Point mutations in a minibinder against the bacterial acetolactate synthase small subunit

The target is the small subunit of a bacterial acetolactate synthase.

Target sequence: MRHTISALVENKFGVLARVAGMFSGRGFNIDTLNVGPTHDPLLSRITITVVAEAEGTLDQAIKQLDKLVNVIEVTHFSERTSFVARELVMLKIDAGRETRSEIIEIVDIFRAKVVDVSTDSIIIECTGNENKIRAFLELITPFGIKEMARTGNVALSRGYVAER

Starting binder sequence: SADDEILDLLRAVFGDDFKVEVLKDEADEDDRLLELKVTDADGRVFEVTLVIDRDDDNKFTVNIVKVN

Structure prediction before any mutation:
């Protein structure tokens, strides 16, 4: 059971450890954690994906997070239609003269971007939801990945849900 | 220190029994970039990227992604 949680927090490194510890200390496996600033220079957003077997213990972790002084808001995305989530992936791929054009065709199909070209490699940037990223990686991985960097998901609630 | 706070975060995410390989630790006048490979007690492998402002410890980004 994979869960996405978003927390709006004050910009302090110690808050990040406290938030992560609420999940790991209860036996949740953290698969991804993304932290970055918001438009408010004093606030950051943490997006966490966790794997848990029981939802009851997740609710307890979320309730404890809400009580922390430096945590402004916590959202658990219980339904996929209630939020949008995106990840950025960068890949350095083995690319010789015979494979380069096939790689570029895949990049074009997925609306990804070539961000560097060398004699024996190509760096590609791809953004999207989980299904798009998975499908892209399945097609591109056989060419040989030299390096990969991923952000993990960033997620926000959909606006029309808030109007209800 | 900044390194102590980073270690506290790693312990919070991965527990007390993990291995860290520093892939990159670079700084310019604006930022420090850390790229780490972390293996937890169960053999799960993660890539960890931190960008921390050189002058303001409260300006940072963190990305932790399980890779296996």
């Amino acid at each position: 059971m994979r869960h996405t949680i978003s927390a709006l927090v004050e910009n302090k490194f110690g808050v990040l450890a406290r938030v992560a510890g609420m999940f790991s200390g209860r036996g949740f496996n953290i698969d991804t954690l993304n932290v970055g600033p918001t438009h408010d220079p004093l606030l950051s957003r943490i997006t966490i994906t966790v794997v848990a077997e029981a939802e009851g213990t997740l609710d307890q972790a979320i309730k404890q997070l809400d009580k922390l002084v430096n945590v402004i808001e916590v959202t658990h995305f219980s339904e996929r239609t209630s939020f949008v989530a995106r990840e950025l992936v960068m890949l350095k791929i083995d690319a010789g003269r015979e494979t380069r054009s096939e790689i570029i065709e895949i990049v074009d199909i997925f609306r990804a971007k070539v961000v560097d070209v060398s004699t024996d490699s190509i760096i590609i940037e791809c953004t999207g939801n989980e299904n798009k990223i998975r499908a892209f990686l399945e097609l591109i991985t056989p060419f040989g990945i030299k390096e990969m960097a991923r952000t993990g998901n960033v997620a926000l609630s959909r606006g029309y849900v808030a109007e209800r | 220190s900044a390194d102590d706070e980073i270690l506290d975060l790693l312990r919070a995410v991965f527990g007390d029994d993990f291995k860290v390989e520093v892939l990159k630790d670079e700084a310019d006048e604006d930022d420090r970039l850390l790229e780490l490979k972390v293996t937890d007690a169960d053999g799960r492998v993660f890539e960890v990227t931190l960008v921390i402002d050189r002058d303001d410890d409260n300006k940072f980004t963190v990305n932790i992604v399980k890779v296996n």

All structures and outcomes here are computed predictions, and none has been tested experimentally.

The first step applies Asp8Trp/Phe46Ile to the starting binder, the initial incumbent. Asp8, in the binder's helix, grazes target Ala17, while Phe46, on strand 3, lies just within reach of target Ile30 and Asp31. The pair is likely to be highly detrimental to binding and is discarded. No reliable complex emerges. A bulky tryptophan might crowd the target helix, or isoleucine might disturb the binder's packing, but the two effects cannot be separated.

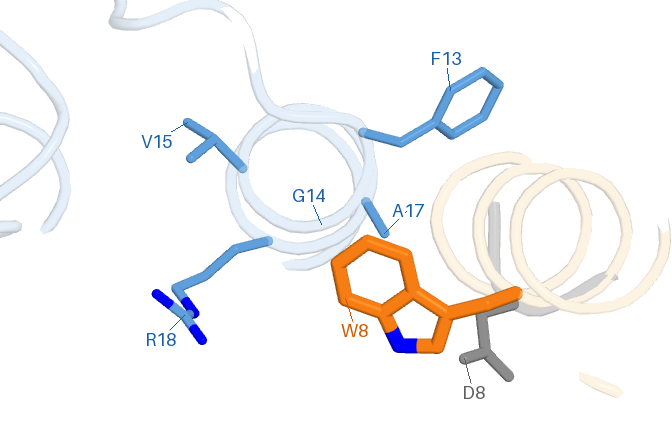
Asp8Trp overlaid on the earlier pose, with the old side chain gray, the new one orange, and target residues including Phe13, Ala17 and Arg18 blue. Dashes in these pictures mark polar contacts in a single prediction; the text counts only contacts that most of the models share.

Phe60Tyr alters a strand 4 residue that rests against target Lys12 and Phe13. Predicted affinity stays about the same, and the incumbent stands. Tyrosine keeps both contacts, reaches target Val35 and hydrogen-bonds to the Lys12 backbone, while binder Val62 gains target Leu33. The shared aromatic ring appears to matter more than the hydroxyl.

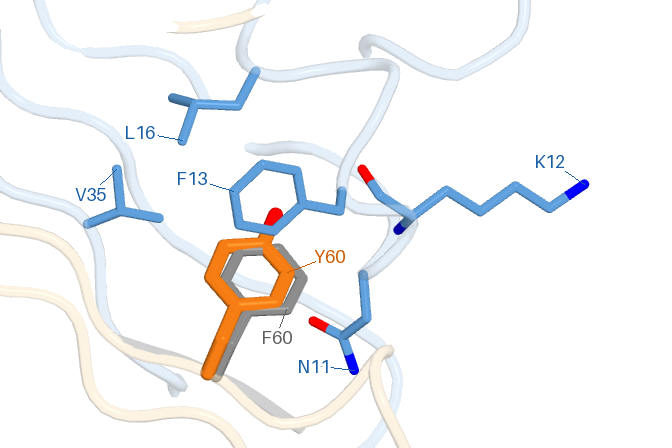
Phe60Tyr beside target Lys12, Phe13, Leu16 and Val35.

Arg44Leu replaces a strand 3 residue in marginal contact with target Asn29. With leucine in the binder, modelled affinity falls sharply, and the mutation is dropped. The variant cannot be placed with confidence. Arginine may suit this polar edge better, although so faint a contact does not explain the size of the loss.

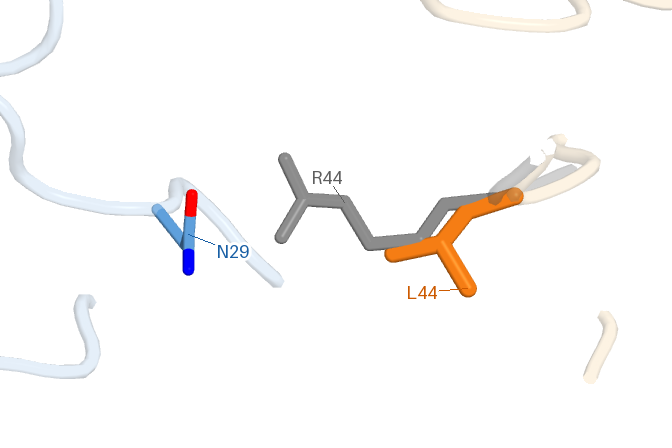
Arg44Leu overlaid on the earlier pose beside target Asn29.

Asp57Gly/Lys66Arg combines a loop position lacking steady target contact with a strand 4 position that lies against target Asp31 and forms a backbone hydrogen bond with it. The pair is likely to benefit binding and becomes the incumbent. Gly57 remains clear of the target, while Arg66 keeps the lysine's contacts and adds a salt bridge to Asp31. Arginine's broad guanidinium group pairs well with a carboxylate and plausibly helps, but glycine could also contribute by relaxing the loop.

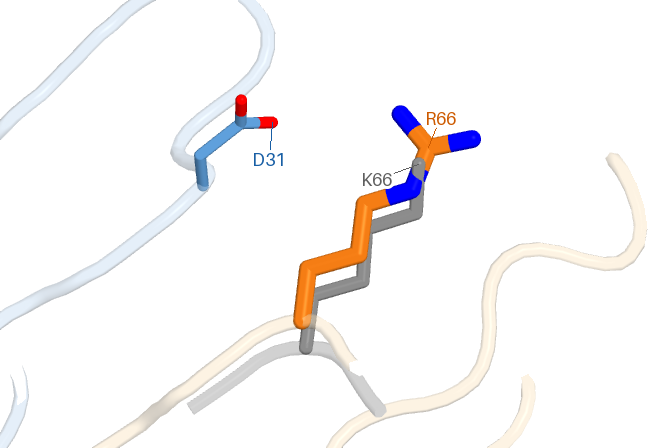
Lys66Arg beside target Asp31.

Ala12Gly removes the methyl group from a helix residue that touches target Ala17 and hydrogen-bonds through its backbone to target Ser24. Predicted affinity goes down steeply, so alanine stays. The binder adopts a different pose, with the Gly12 backbone bonded to target Arg111. Glycine probably costs both a small hydrophobic contact and some helix stability.

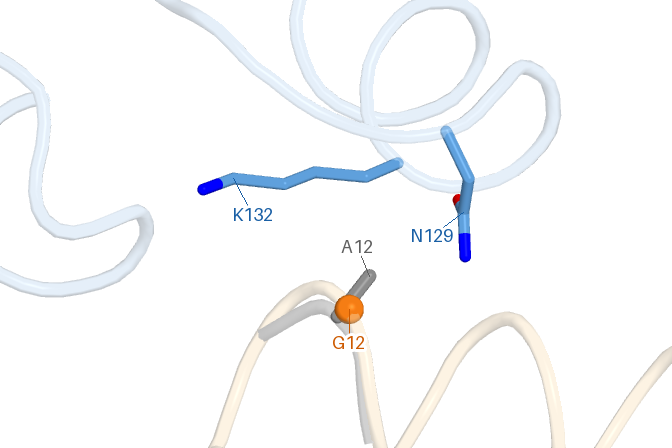
Ala12Gly near target Asn129 and Lys132, with the old binder overlaid on the new pose.

Glu47Asp shortens a strand 3 side chain that brushes target Met148 and Arg150. Once aspartate is introduced, computed affinity rises, and this variant takes over as the incumbent. Asp47 retains only a light contact with Met148. Elsewhere, binder Phe60 gains target Leu16, binder Leu9 loses target Ala17, and binder Asn63 switches its hydrogen bond from the target Thr151 backbone to target Asn34. The benefit may come from this resettling, since the contacts of Asp47 itself do not account for it.

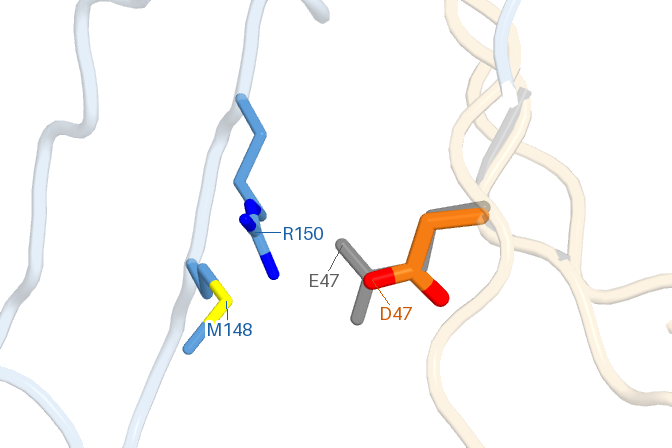
Glu47Asp beside target Met148 and Arg150.

Asn58Leu changes a loop residue lying against target Asn11. Relative to the incumbent, it is expected to harm binding severely, and it is rejected. The binder moves to another pose, where Leu58 only skims target Arg134. A small polar side chain may better suit both the binder's turn and its polar neighbor on the target.

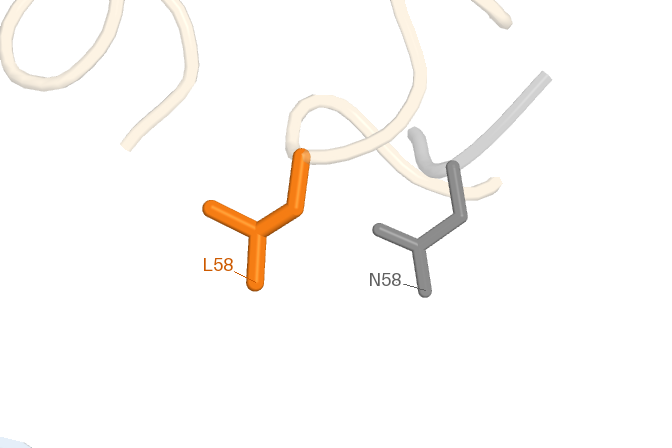
Asn58Leu with the old binder overlaid on the new pose and no target residue close enough to draw.

Val62Ile adds one carbon to a strand 4 residue that nestles among target Leu16, Leu33 and Val35 and pairs with the Val35 backbone. Predicted affinity drops heavily, and valine is retained. No dependable binding geometry is found. Because both residues are hydrophobic and favor strands, size is the likely cause: extra bulk here could push the paired backbones apart.

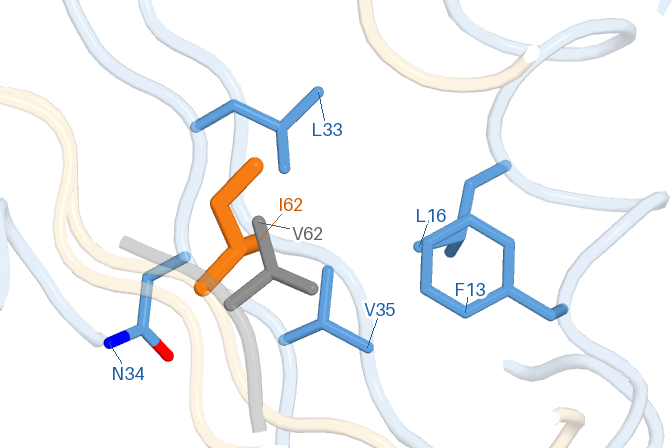
Val62Ile overlaid on the earlier pose among target Phe13, Leu16, Leu33, Asn34 and Val35.

Phe60Val removes the ring that now spans target Lys12, Phe13, Leu16 and Val35. With valine here, modelled affinity falls a long way, leaving the incumbent in place. Val60 instead makes a backbone hydrogen bond to target Arg134. Binder Lys24, Arg44 and Leu50 also lose their respective contacts with target Glu147, Asn29 and Phe13. Valine seems too small to cover a patch that either phenylalanine or tyrosine can fill.

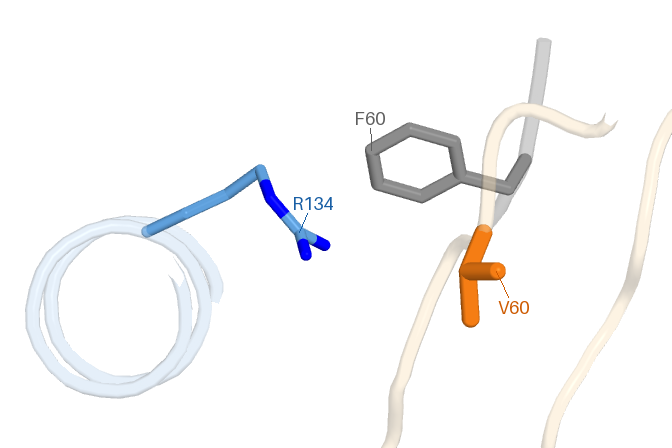
Phe60Val near target Arg134, with the old binder overlaid on the new pose.

Lys24Glu/Asn63Gln alters two polar contacts. Lys24, on strand 1, forms a salt bridge with target Glu147, and Asn63, on strand 4, hydrogen-bonds to target Asn34 and touches target Thr151. The pair is likely to be detrimental to binding and is not kept. Glu24 has no lasting target contact, and Gln63 holds Thr151 but loses the hydrogen bond. Charge repulsion at the first site, excess length at the second, or both could be responsible.

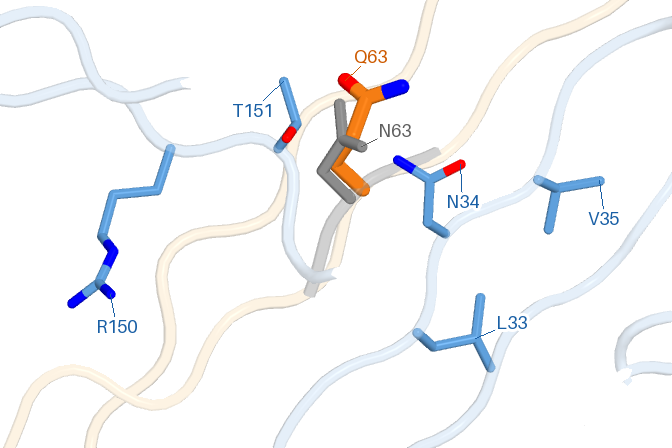
Asn63Gln beside target Asn34, Arg150 and Thr151.

Arg66Ser shortens the residue that engages target Asp31 through its backbone, side-chain packing and a salt bridge. Predicted affinity declines markedly, so arginine remains. The complex is no longer modelled with confidence. Serine could in principle keep the backbone bond, which suggests that the length or positive charge shared by lysine and arginine helps hold this end of the strand.

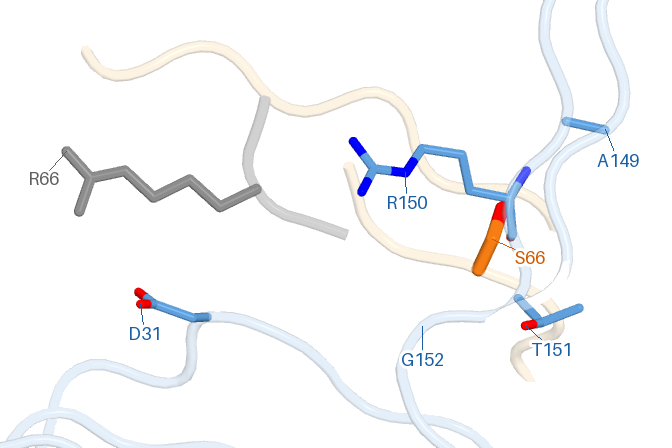
Arg66Ser overlaid on the earlier pose near target Asp31, Arg150 and Thr151.

Arg44His/Ile64Lys changes the arginine that now rests against target Asn29 and a strand 4 isoleucine that meets target Leu33 through both packing and a backbone hydrogen bond. With both mutations in the binder, expected affinity falls greatly, and neither is adopted. No convincing arrangement results. Lysine would bring charge against a hydrophobic partner, but replacing Arg44 has already proved costly alone, so the cause is ambiguous.

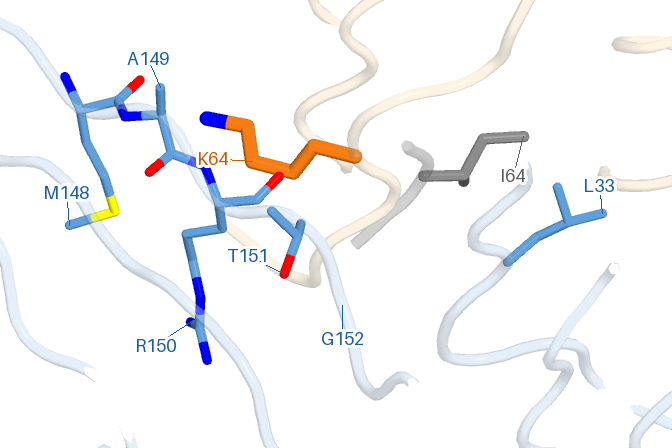
Ile64Lys overlaid on the earlier pose near target Leu33, Met148 and Arg150.

Leu9Ile/Arg66Tyr pairs a helix position touching target Phe13 and Leu16 with the position salt-bridged to target Asp31. The combination is likely to be very damaging to binding, and the incumbent is unchanged. The binder's placement becomes uncertain. Tyrosine cannot form the salt bridge, and beta-branched isoleucine suits a helix less well than leucine, so either could contribute.

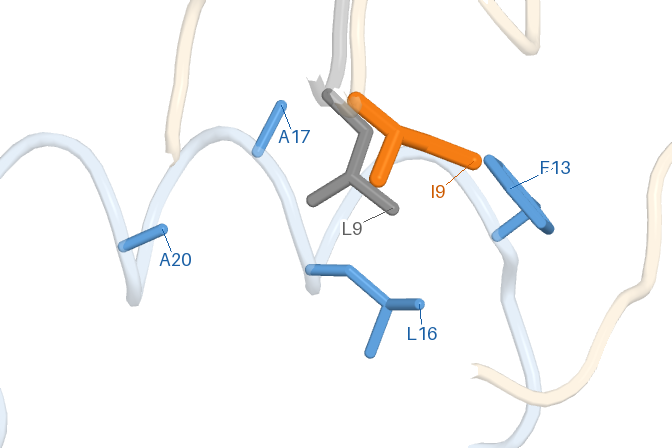
Leu9Ile overlaid on the earlier pose beside target Phe13, Leu16, Ala17 and Ala20.

Glu5Phe replaces a helix residue that leans on target Phe13. Predicted affinity goes down drastically, and glutamate is kept. There is no trustworthy pose in which to look for ring stacking. Binder Ile6, Leu9, Leu50 and Phe60 already surround Phe13, so another rigid ring may not fit where a flexible polar side chain does.

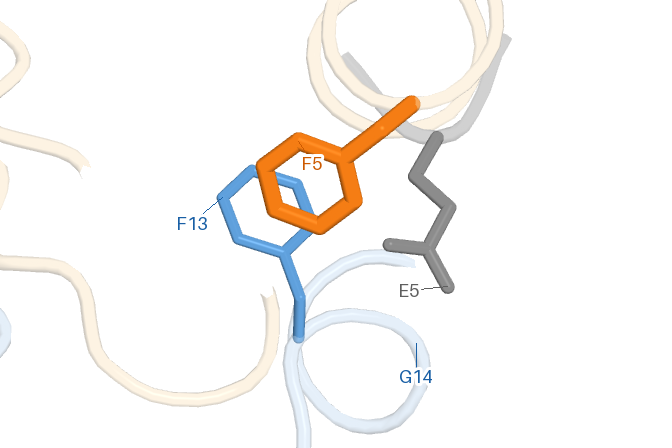
Glu5Phe overlaid on the earlier pose beside target Phe13 and Gly14.

Leu9Phe/Phe60Lys changes two binder residues that both contact target Phe13 and Leu16, with Phe60 also reaching target Lys12 and Val35. When the pair is introduced, computed affinity falls steeply, and the variant is set aside. It yields no well-defined complex. Phe9 may overfill the shared patch, while Lys60 gives up the ring and places a positive charge near Lys12. Their contributions are not resolved.

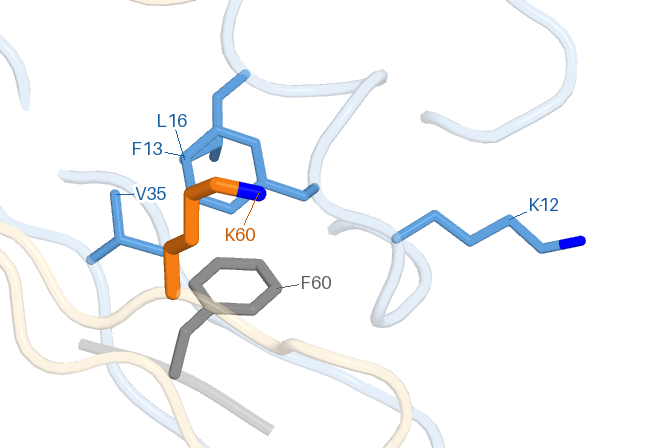
Phe60Lys overlaid on the earlier pose among target Lys12, Phe13, Leu16 and Val35.

Arg44Tyr substitutes an aromatic side chain for the arginine against target Asn29. Relative to the incumbent, it is likely to weaken binding greatly, and it is not carried forward. Tyr44 makes no persistent target contact, and binder Asn63 loses its hydrogen bond to target Asn34. Together with the leucine result, this suggests a need for arginine's reach or charge, though the contacts do not show which.

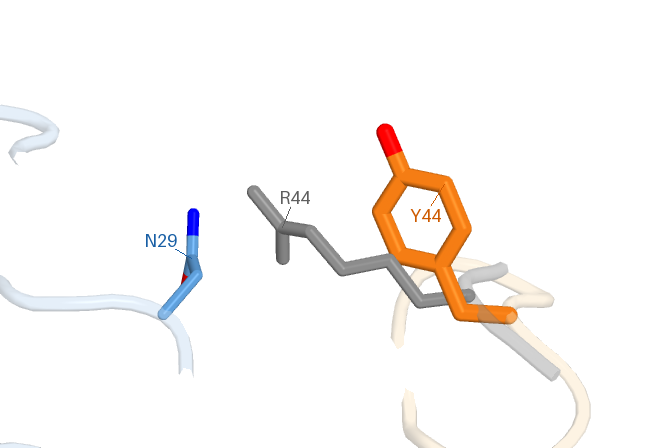
Arg44Tyr beside target Asn29.

The best design overall is Glu47Asp/Asp57Gly/Lys66Arg, which is predicted to bind better than the starting binder and has a confidently modelled interface.

Final binder sequence: SADDEILDLLRAVFGDDFKVEVLKDEADEDDRLLELKVTDADGRVFDVTLVIDRDDGNKFTVNIVRVN

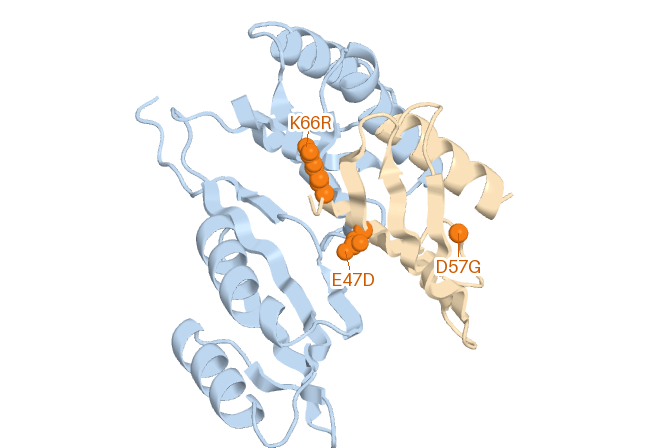
The final complex, with the target pale blue, the binder pale orange and the side chains that differ from the start shown as orange spheres.

The predictions favor a binder that pairs a strand with the target backbone at Val35, Leu33 and Asp31, using binder positions 62, 64 and 66, while covering the hydrophobic patch around target Phe13 and Leu16. On the binder, position 60 needs an aromatic ring, position 62 a hydrophobic side chain no larger than valine, and position 66 a long basic one, with arginine supplying the salt bridge. Ala12 in the helix, Asn58 in the loop and Arg44 at the edge are best retained, and aspartate is preferred to glutamate at 47. Hydrophobic Leu9 and Ile64, positively charged Lys24 and hydrogen-bonding Asn63 also suit their target partners, although they were changed only in paired mutations.

The predictions disfavor extra bulk at binder position 62, an aromatic ring at 5, glycine at 12, small side chains at 60 or 66, and hydrophobic replacements at 44 or 58.